Substitutions in a minibinder against Bacillus subtilis YqjB

Target, the catalytic domain of the putative L,D-transpeptidase YqjB: PYVIVNKRTNELAVILDNKVEGVYSVATGKTDDLTPEGEFSVTVKAENPYYRKKNIEGGSPDNPLGARWIGFDAKGTDGRIYGIHGTNREESVGKFVSNGCIRMHNDEVVHLFQTIPVGTRVLIT

Starting minibinder, 78 residues: RRRRRRRRRERLLEVRVEGDDSSRAAKARLLTRAFERAREEARRRGFAPFDLSDIASFSIRNENGKVVVTLRVRVYPA

The predicted pose of the binder on its target:
Amino acid sequence: PYVIVNKRTNELAVILDNKVEGVYSVATGKTDDLTPEGEFSVTVKAENPYYRKKNIEGGSPDNPLGARWIGFDAKGTDGRIYGIHGTNREESVGKFVSNGCIRMHNDEVVHLFQTIPVGTRVLIT
Amino acid sequence: RRRRRRRRRERLLEVRVEGDDSSRAAKARLLTRAFERAREEARRRGFAPFDLSDIASFSIRNENGKVVVTLRVRVYPA
């Protein structure tokens, strides 16, 4: 599979077997430089991720990562810093509001999580 | 200090497709159509087949009441 994110339109496309499986609204970085551009690989996947910065349990309505974490290796990181994830603020999807990660609606990131394995390539333009 | 030859044969192939339906499913079908047209255009113009790693960018925009998908792909002569 292949994932493409367009930061200018806040859209994410998923490609399977030469067909586009879906196009999804996302939130990306507040400024252009926050969400890294380039081609990366998914390295980490977690269900109901723990939010270690504030010690918020996975599955909590206060957890800003929402339902899933799909980490990728931008800027030499290991998939724990940059990722595609859910949200506890669904109204933010479609806006330039994040600190660099890519937010999706929770039901859509659950679907994406089931669709793409570790090693999936992610192009962010 | 090392210099590599530039990829002078690399070209950027651009295709556009339009539709009236702005739903998520319709946008996915339209982008799929863009990929299909890009592959056909590449073959017709004598470029080597491309794969997903050759995608340079895409955009989906509303123009004059239409949904317009633009797909850009890196291609090389066959």
């Amino acid at each position: 599979p292949y994932v493409i994110v367009n930061k200018r339109t806040n859209e994410l496309a998923v490609i399977l077997d030469n067909k586009v499986e879906g196009v999804y609204s996302v939130a990306t970085g507040k400024t252009d430089d926050l969400t890294p551009e380039g081609e990366f690989s998914v390295t980490v996947k977690a269900e109901n991720p723990y939010y270690r910065k504030k010690n918020i349990e996975g599955g909590s309505p206060d957890n800003p990562l929402g339902a899933r974490w799909i980490g990728f290796d931008a800027k030499g990181t290991d998939g724990r810093i940059y990722g595609i994830h859910g949200t506890n603020r669904e109204e933010s999807v479609g806006k330039f509001v994040s600190n660099g990660c890519i937010r999706m609606h929770n039901d859509e990131v659950v679907h994406l999580f089931q669709t793409i394995p570790v090693g999936t390539r992610v192009l962010i333009t | 200090r090392r210099r590599r030859r530039r990829r002078r044969r690399e070209r950027l192939l651009e295709v556009r497709v339009e539709g009236d339906d702005s739903s998520r499913a319709a946008k996915a079908r339209l982008l799929t159509r863009a990929f299909e047209r890009a592959r056909e255009e590449a073959r017709r113009r004598g470029f080597a087949p491309f794969d997903l790693s050759d995608i340079a960018s895409f955009s989906i925009r509303n123009e004059n009441g239409k949904v317009v998908v633009t797909l850009r792909v890196r291609v090389y002569p066959a």

The site lay mostly on the target's β-strands. From the binder's second helix, Ala28, Leu31, Thr32 and Phe35 gathered around target Val20, while Arg24 and Lys27 formed salt bridges with target Glu108 and Glu11, respectively. In the following binder loop, Leu52 rested against target Tyr2 and Ile15, and Ile55 against target Ile4. The binder's second strand placed Phe58 over target Ile4, Asn6 and Ala13, and Ile60 beside target Glu11 and Val23.

All structures and binding effects described here were computed, and none was measured in an experiment. Each variant was compared with the parent sequence, meaning the best design up to that point.

1. I60V scored about level with the parent sequence and was not kept. In the binder's second strand, Ile60 had touched target Glu11 and Val23. Valine, one carbon smaller, no longer reached Val23 but stayed against Glu11 and made a backbone hydrogen bond to it. Several other contacts dropped away, including the salt bridge from binder Lys27, at no net predicted cost.

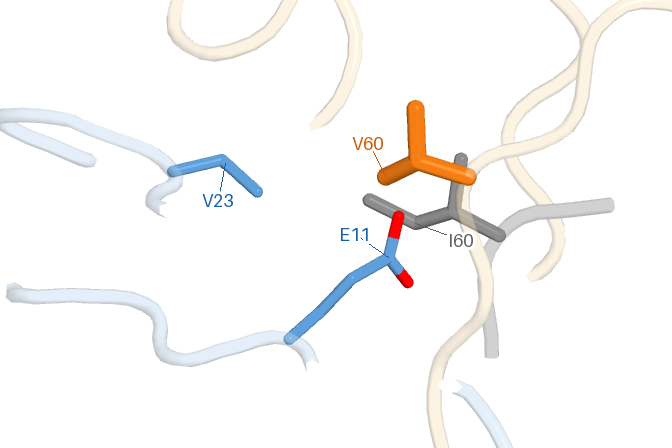
The I60V substitution, with the old side chain in gray, the new one in orange, and target Glu11 and Val23 in blue. Throughout, dashed lines are the polar contacts of just the one model drawn; a bond that most other predictions lack is treated as absent in the text.

2. L30A+S59H+I60V was a better predicted binder and became the parent sequence. Binder Ser59 had only grazed target Asn6, whereas the larger histidine lay against Thr9 in a target loop. Binder Val60 again kept target Glu11 and gave up Val23, and helix position 30 had no lasting target contact as leucine or alanine. The new Thr9 contact offered a plausible explanation, but the three substitutions could not be separated here.

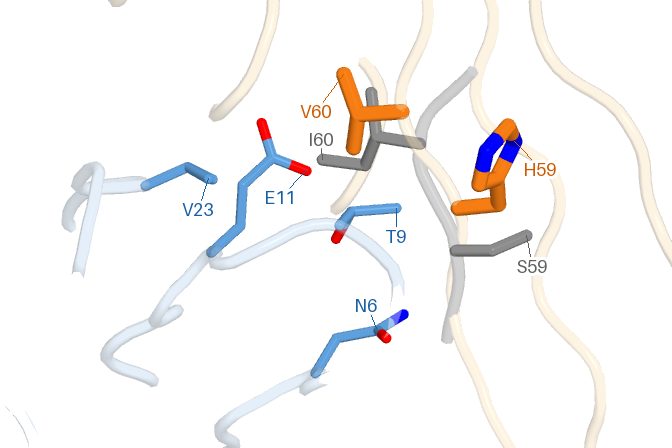
I60V and S59H, shown with target Asn6, Thr9, Glu11 and Val23.

3. R1N+I55V was predicted to bind far better, and both substitutions were carried forward. The binder's first residue made no steady contact with the target before or after. At loop position 55, valine sat against target Ile4 as isoleucine had. A smaller branched side chain may have fitted that hydrophobic spot more comfortably, although the contacts alone did not explain so large a gain.

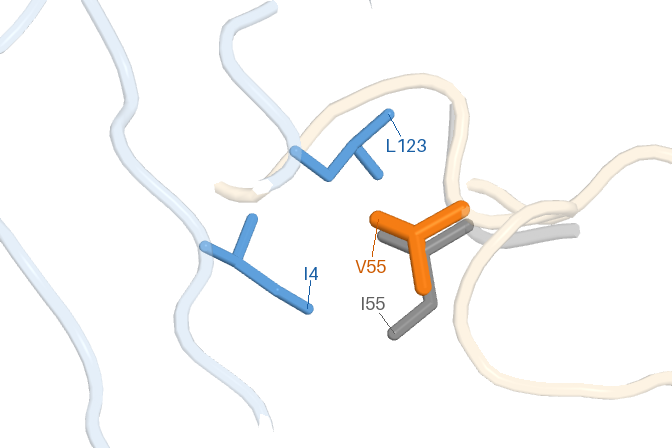
I55V beside target Ile4 and Leu123.

4. H59T was predicted to be harmless but no improvement, so His59 stayed. Threonine touched target Thr9 just as histidine had, which suggested that this contact did not require an imidazole ring. Elsewhere, binder Arg24 gained contact with target Tyr24, and binder Ser53 lost a backbone hydrogen bond to target Tyr2.

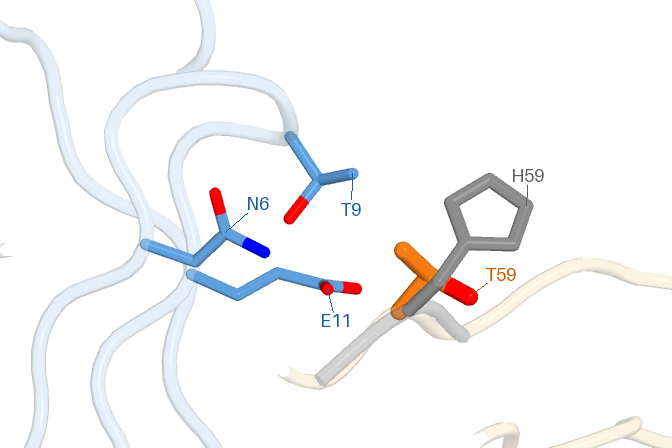
H59T with target Asn6, Thr9 and Glu11.

5. V55I+A56R scored below the parent sequence and was dropped. The restored isoleucine still met target Ile4, and arginine preserved the backbone hydrogen bond from binder position 56 to target Thr125 without finding a partner for its charge. Binder Phe35 gained contact with target Ile15, while binder Lys27 lost target Val23. Extra bulk where the loop joined the strand may have been the problem, but either substitution could have been responsible.

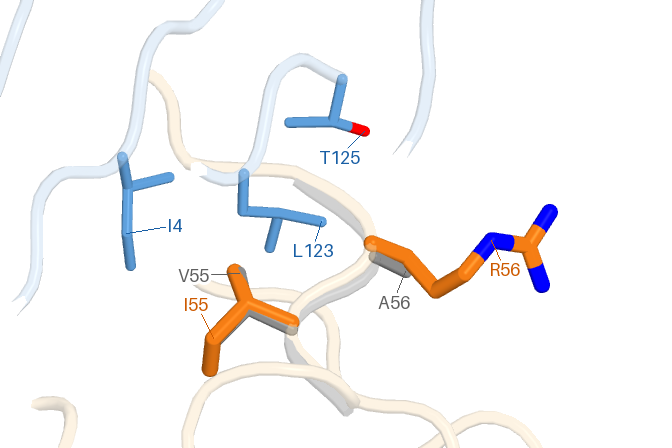
V55I and A56R near target Ile4, Leu123 and Thr125.

6. The predicted effect of V60R was strongly negative, and valine was retained. Where valine had simply rested against target Glu11, arginine formed both a salt bridge and a backbone hydrogen bond with it. However, binder Lys27 lost its contact with target Val23, and binder Ser53 its hydrogen bond to target Tyr2. Since Lys27 already paired with Glu11 in the parent sequence, a second long cation may have crowded that area, costing more than the new salt bridge returned.

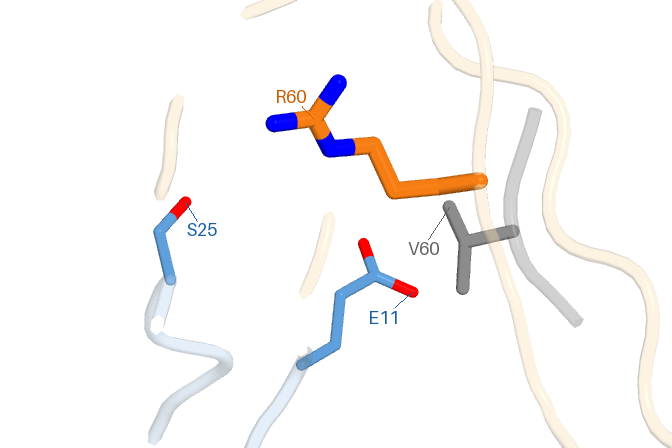
V60R with target Glu11 and Ser25.

7. V60I left predicted binding essentially unchanged, and the parent sequence kept Val60. Isoleucine held on to target Glu11 and recovered the contact with target Val23. As in variant 1, the two branched residues were interchangeable, so the gain in variant 2 probably came from L30A, S59H or both.

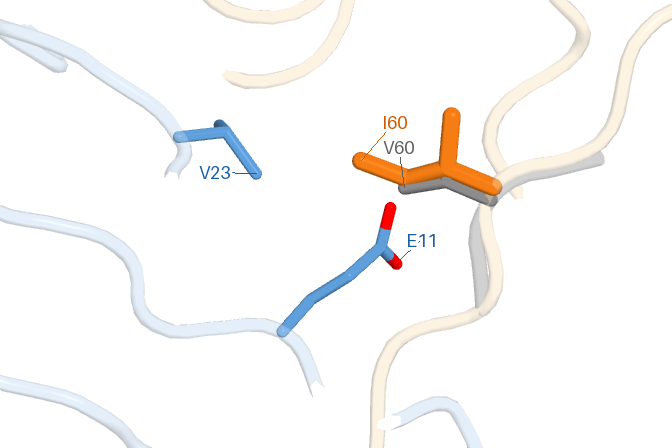
V60I alongside target Glu11 and Val23.

8. N1R scored about the same as the parent sequence, which kept Asn1. Neither residue engaged the target steadily from the binder's N-terminus, and the only added contact was between binder Arg24 and target Tyr24. Because this reversal undid half of variant 3 without a penalty, it pointed to I55V as the source of that large gain.

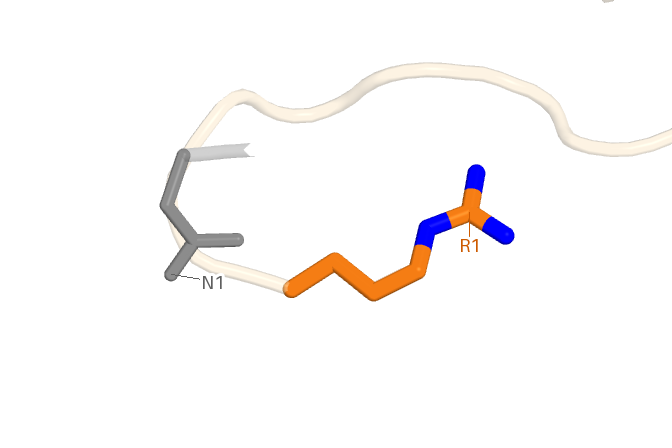
N1R, with the old binder laid onto the new pose and no target residue near enough to draw.

9. K27V+T32Y+A56H was a far poorer predicted binder and was discarded. In the parent sequence, binder Lys27 had paired with target Glu11 and leaned on Val23. Binder Thr32 had touched target Lys19 and hydrogen-bonded to the Val20 backbone, and binder Ala56 had made a backbone hydrogen bond to target Thr125. The variant could not be placed reliably on the target, leaving its contacts unknown. Losing a charge and introducing two rings were both possible causes.

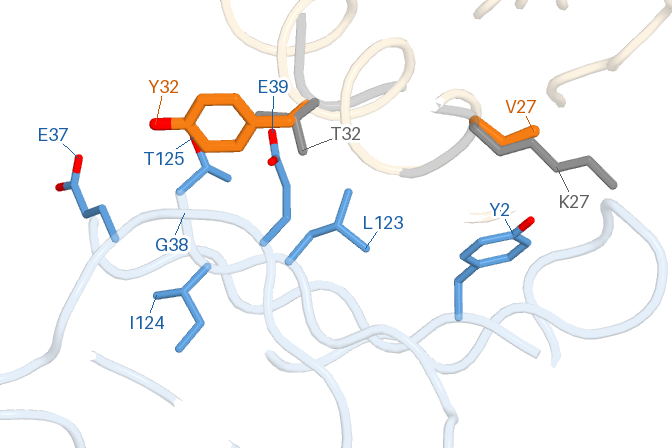
T32Y and K27V, with the old binder laid onto the new pose, shown with target residues including Tyr2, Glu39, Leu123 and Thr125.

10. F58Y+V60H was predicted to bind worse and was not adopted. Tyrosine kept the contacts of binder Phe58 and added hydrogen bonds to the target backbone at Ile4, Glu11, Leu12 and Ala13. Binder His60 hydrogen-bonded to target Glu11 and touched Val23. Polar groups must shed water to enter an interface, and the new bonds may not have repaid that cost, though the loss could not be assigned to either substitution alone.

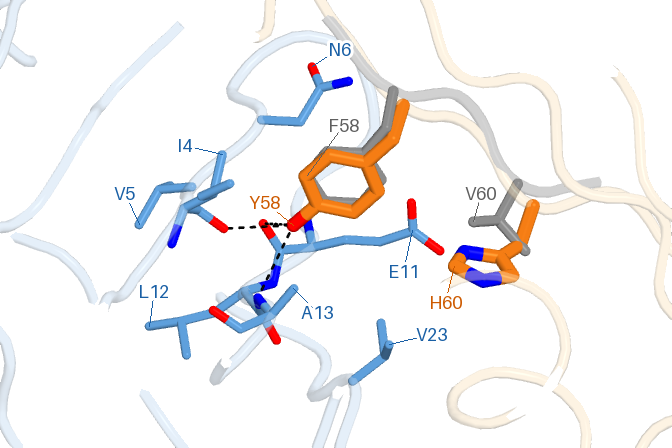
F58Y and V60H among target Ile4, Val5, Asn6, Glu11, Leu12, Ala13 and Val23.

11. R24K+K27F+V55I scored far below the parent sequence and was rejected. Binder Arg24 and Lys27 had formed the salt bridges to target Glu108 and Glu11, and binder Val55 had met target Ile4. No trustworthy arrangement of the new complex emerged. Lysine conserved the charge at position 24, but phenylalanine removed it at 27, and isoleucine reversed the apparently helpful change at 55, so several effects may have added up.

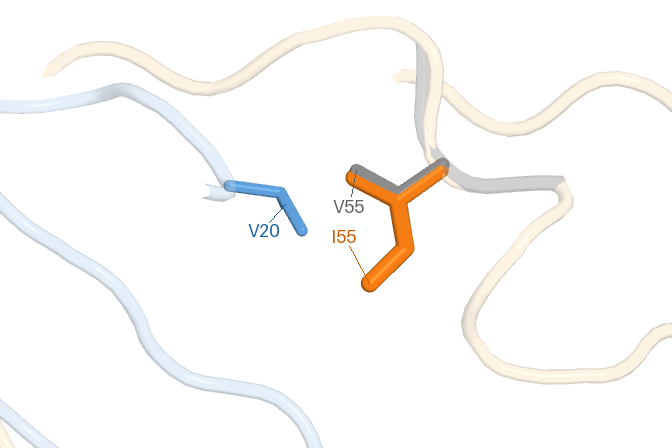
V55I and target Val20, with the old binder superimposed on the new pose.

12. T32H+V55Y+H59L was predicted to be very harmful, and the parent sequence stood. The replaced binder residues had contacted the target at Lys19 and Val20, at Ile4, and at Thr9, respectively. With helix, loop and strand all altered, the binder's position became too uncertain to read new contacts. Rings at the compact positions 32 and 55 were reasonable suspects, but a contribution from Leu59 could not be excluded.

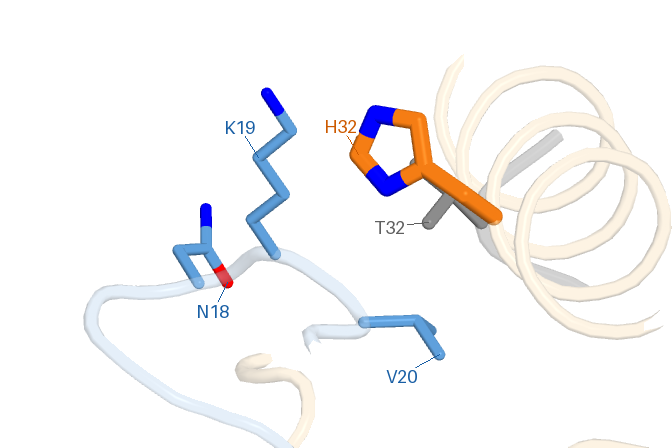
T32H next to target Asn18, Lys19 and Val20.

13. T32W on its own gave a far poorer predicted binder, so Thr32 remained. Threonine had fitted against target Lys19 while hydrogen-bonding to the backbone of target Val20, whereas the tryptophan variant had no dependable binding mode. The indole presumably could neither replace the small hydroxyl group nor fit between helix and target. This made position 32 a plausible contributor in variants 9 and 12, which also put rings there.

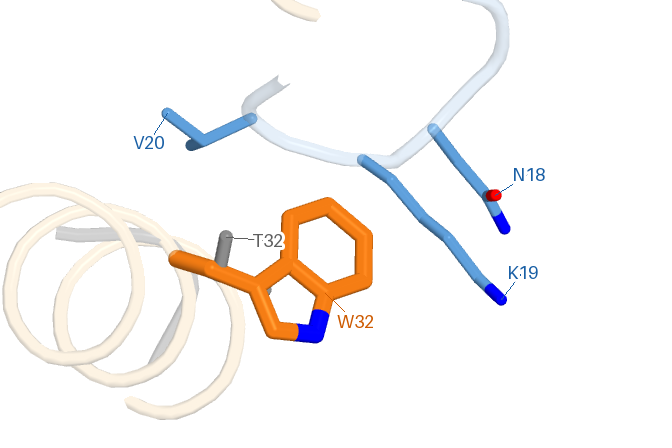
T32W next to target Asn18, Lys19 and Val20.

14. For V60K the predicted effect was negative, and the substitution was not kept. Lysine lay against target Glu11, as valine had, without forming a salt bridge. New contacts from binder Arg24 to the target Val23 backbone and from binder Ala28 to target Gly22 did not compensate. Together with V60R, this suggested that position 60 suited a compact hydrophobic residue better than a long cation, despite the neighboring acid.

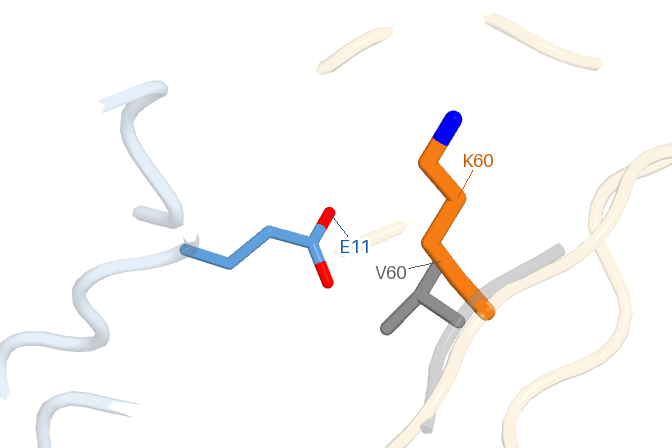
V60K beside target Glu11.

15. G19E was predicted to be helpful and entered the parent sequence. Position 19, in the binder's first strand, had no persistent target contact as glycine or glutamate, so the contacts did not explain the gain. Glycine is flexible and generally a poor strand former, and replacing it may have steadied the fold. A negative charge might also have suited this arginine-rich binder.

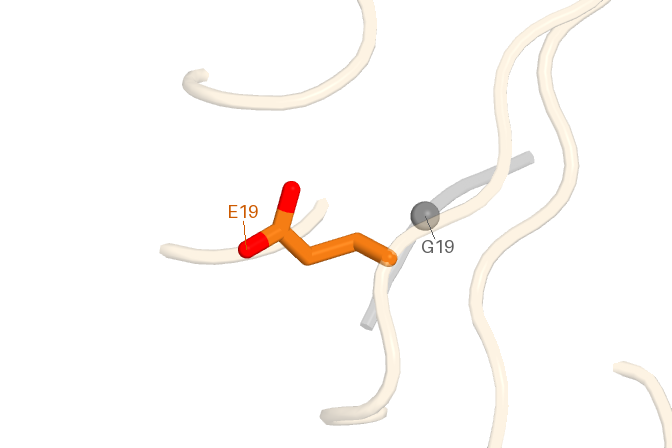
G19E, with no target residue close enough to be shown.

16. F58S was predicted to bind far worse, and Phe58 was retained. In the parent sequence this binder residue had spanned target Ile4, Asn6, Glu11, Leu12 and Ala13, with a backbone hydrogen bond to Asn6. With serine, the binder had no well-defined placement on the target. Serine could in principle make the same backbone bond, so the loss of the ring's packing was the likelier cause.

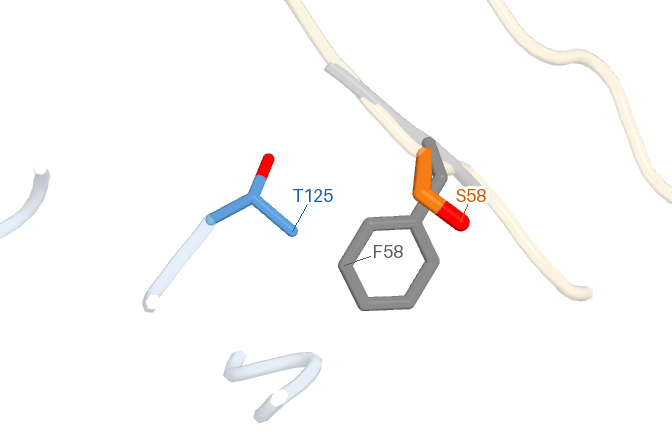
F58S and target Thr125, with the old binder overlaid on the new pose.

The best design overall was variant 15, which carried R1N+G19E+L30A+I55V+S59H+I60V. It was a far better predicted binder than the starting design, and its interface was modelled with confidence.

Its sequence: NRRRRRRRRERLLEVRVEEDDSSRAAKARALTRAFERAREEARRRGFAPFDLSDVASFHVRNENGKVVVTLRVRVYPA

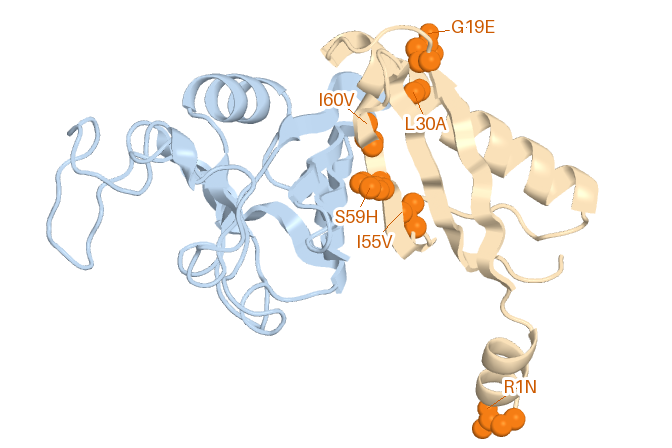
The whole final complex, with the target in pale blue, the binder in pale orange, and side chains that differ from the start as orange spheres.

For this target, the predictions favored closely fitted hydrophobic side chains, supported by backbone hydrogen bonds from the binder's loop and second strand. Binder position 58 did best with phenylalanine over target Ile4 and Ala13, and position 55 with a small valine against target Ile4. Position 60 accepted valine or isoleucine, and position 59 histidine or threonine against target Thr9. On the helix, the favored design had a small hydrogen-bonding threonine at 32 and basic residues at 24 and 27, although those two were never changed alone and Lys27 ended with only its target Val23 contact. Binder Ala28, Leu31 and Phe35 around target Val20, and Leu52 against target Tyr2 and Ile15, completed the hydrophobic surface but were not varied. Away from the interface, glutamate was preferred to glycine at binder position 19.

The predictions argued against a bulky ring at binder position 32, removal of the ring at 58, and lysine or arginine at 60. They also favored keeping 58 and 60 nonpolar, since variants that added side-chain hydrogen bonds or a salt bridge there were still poorer predicted binders.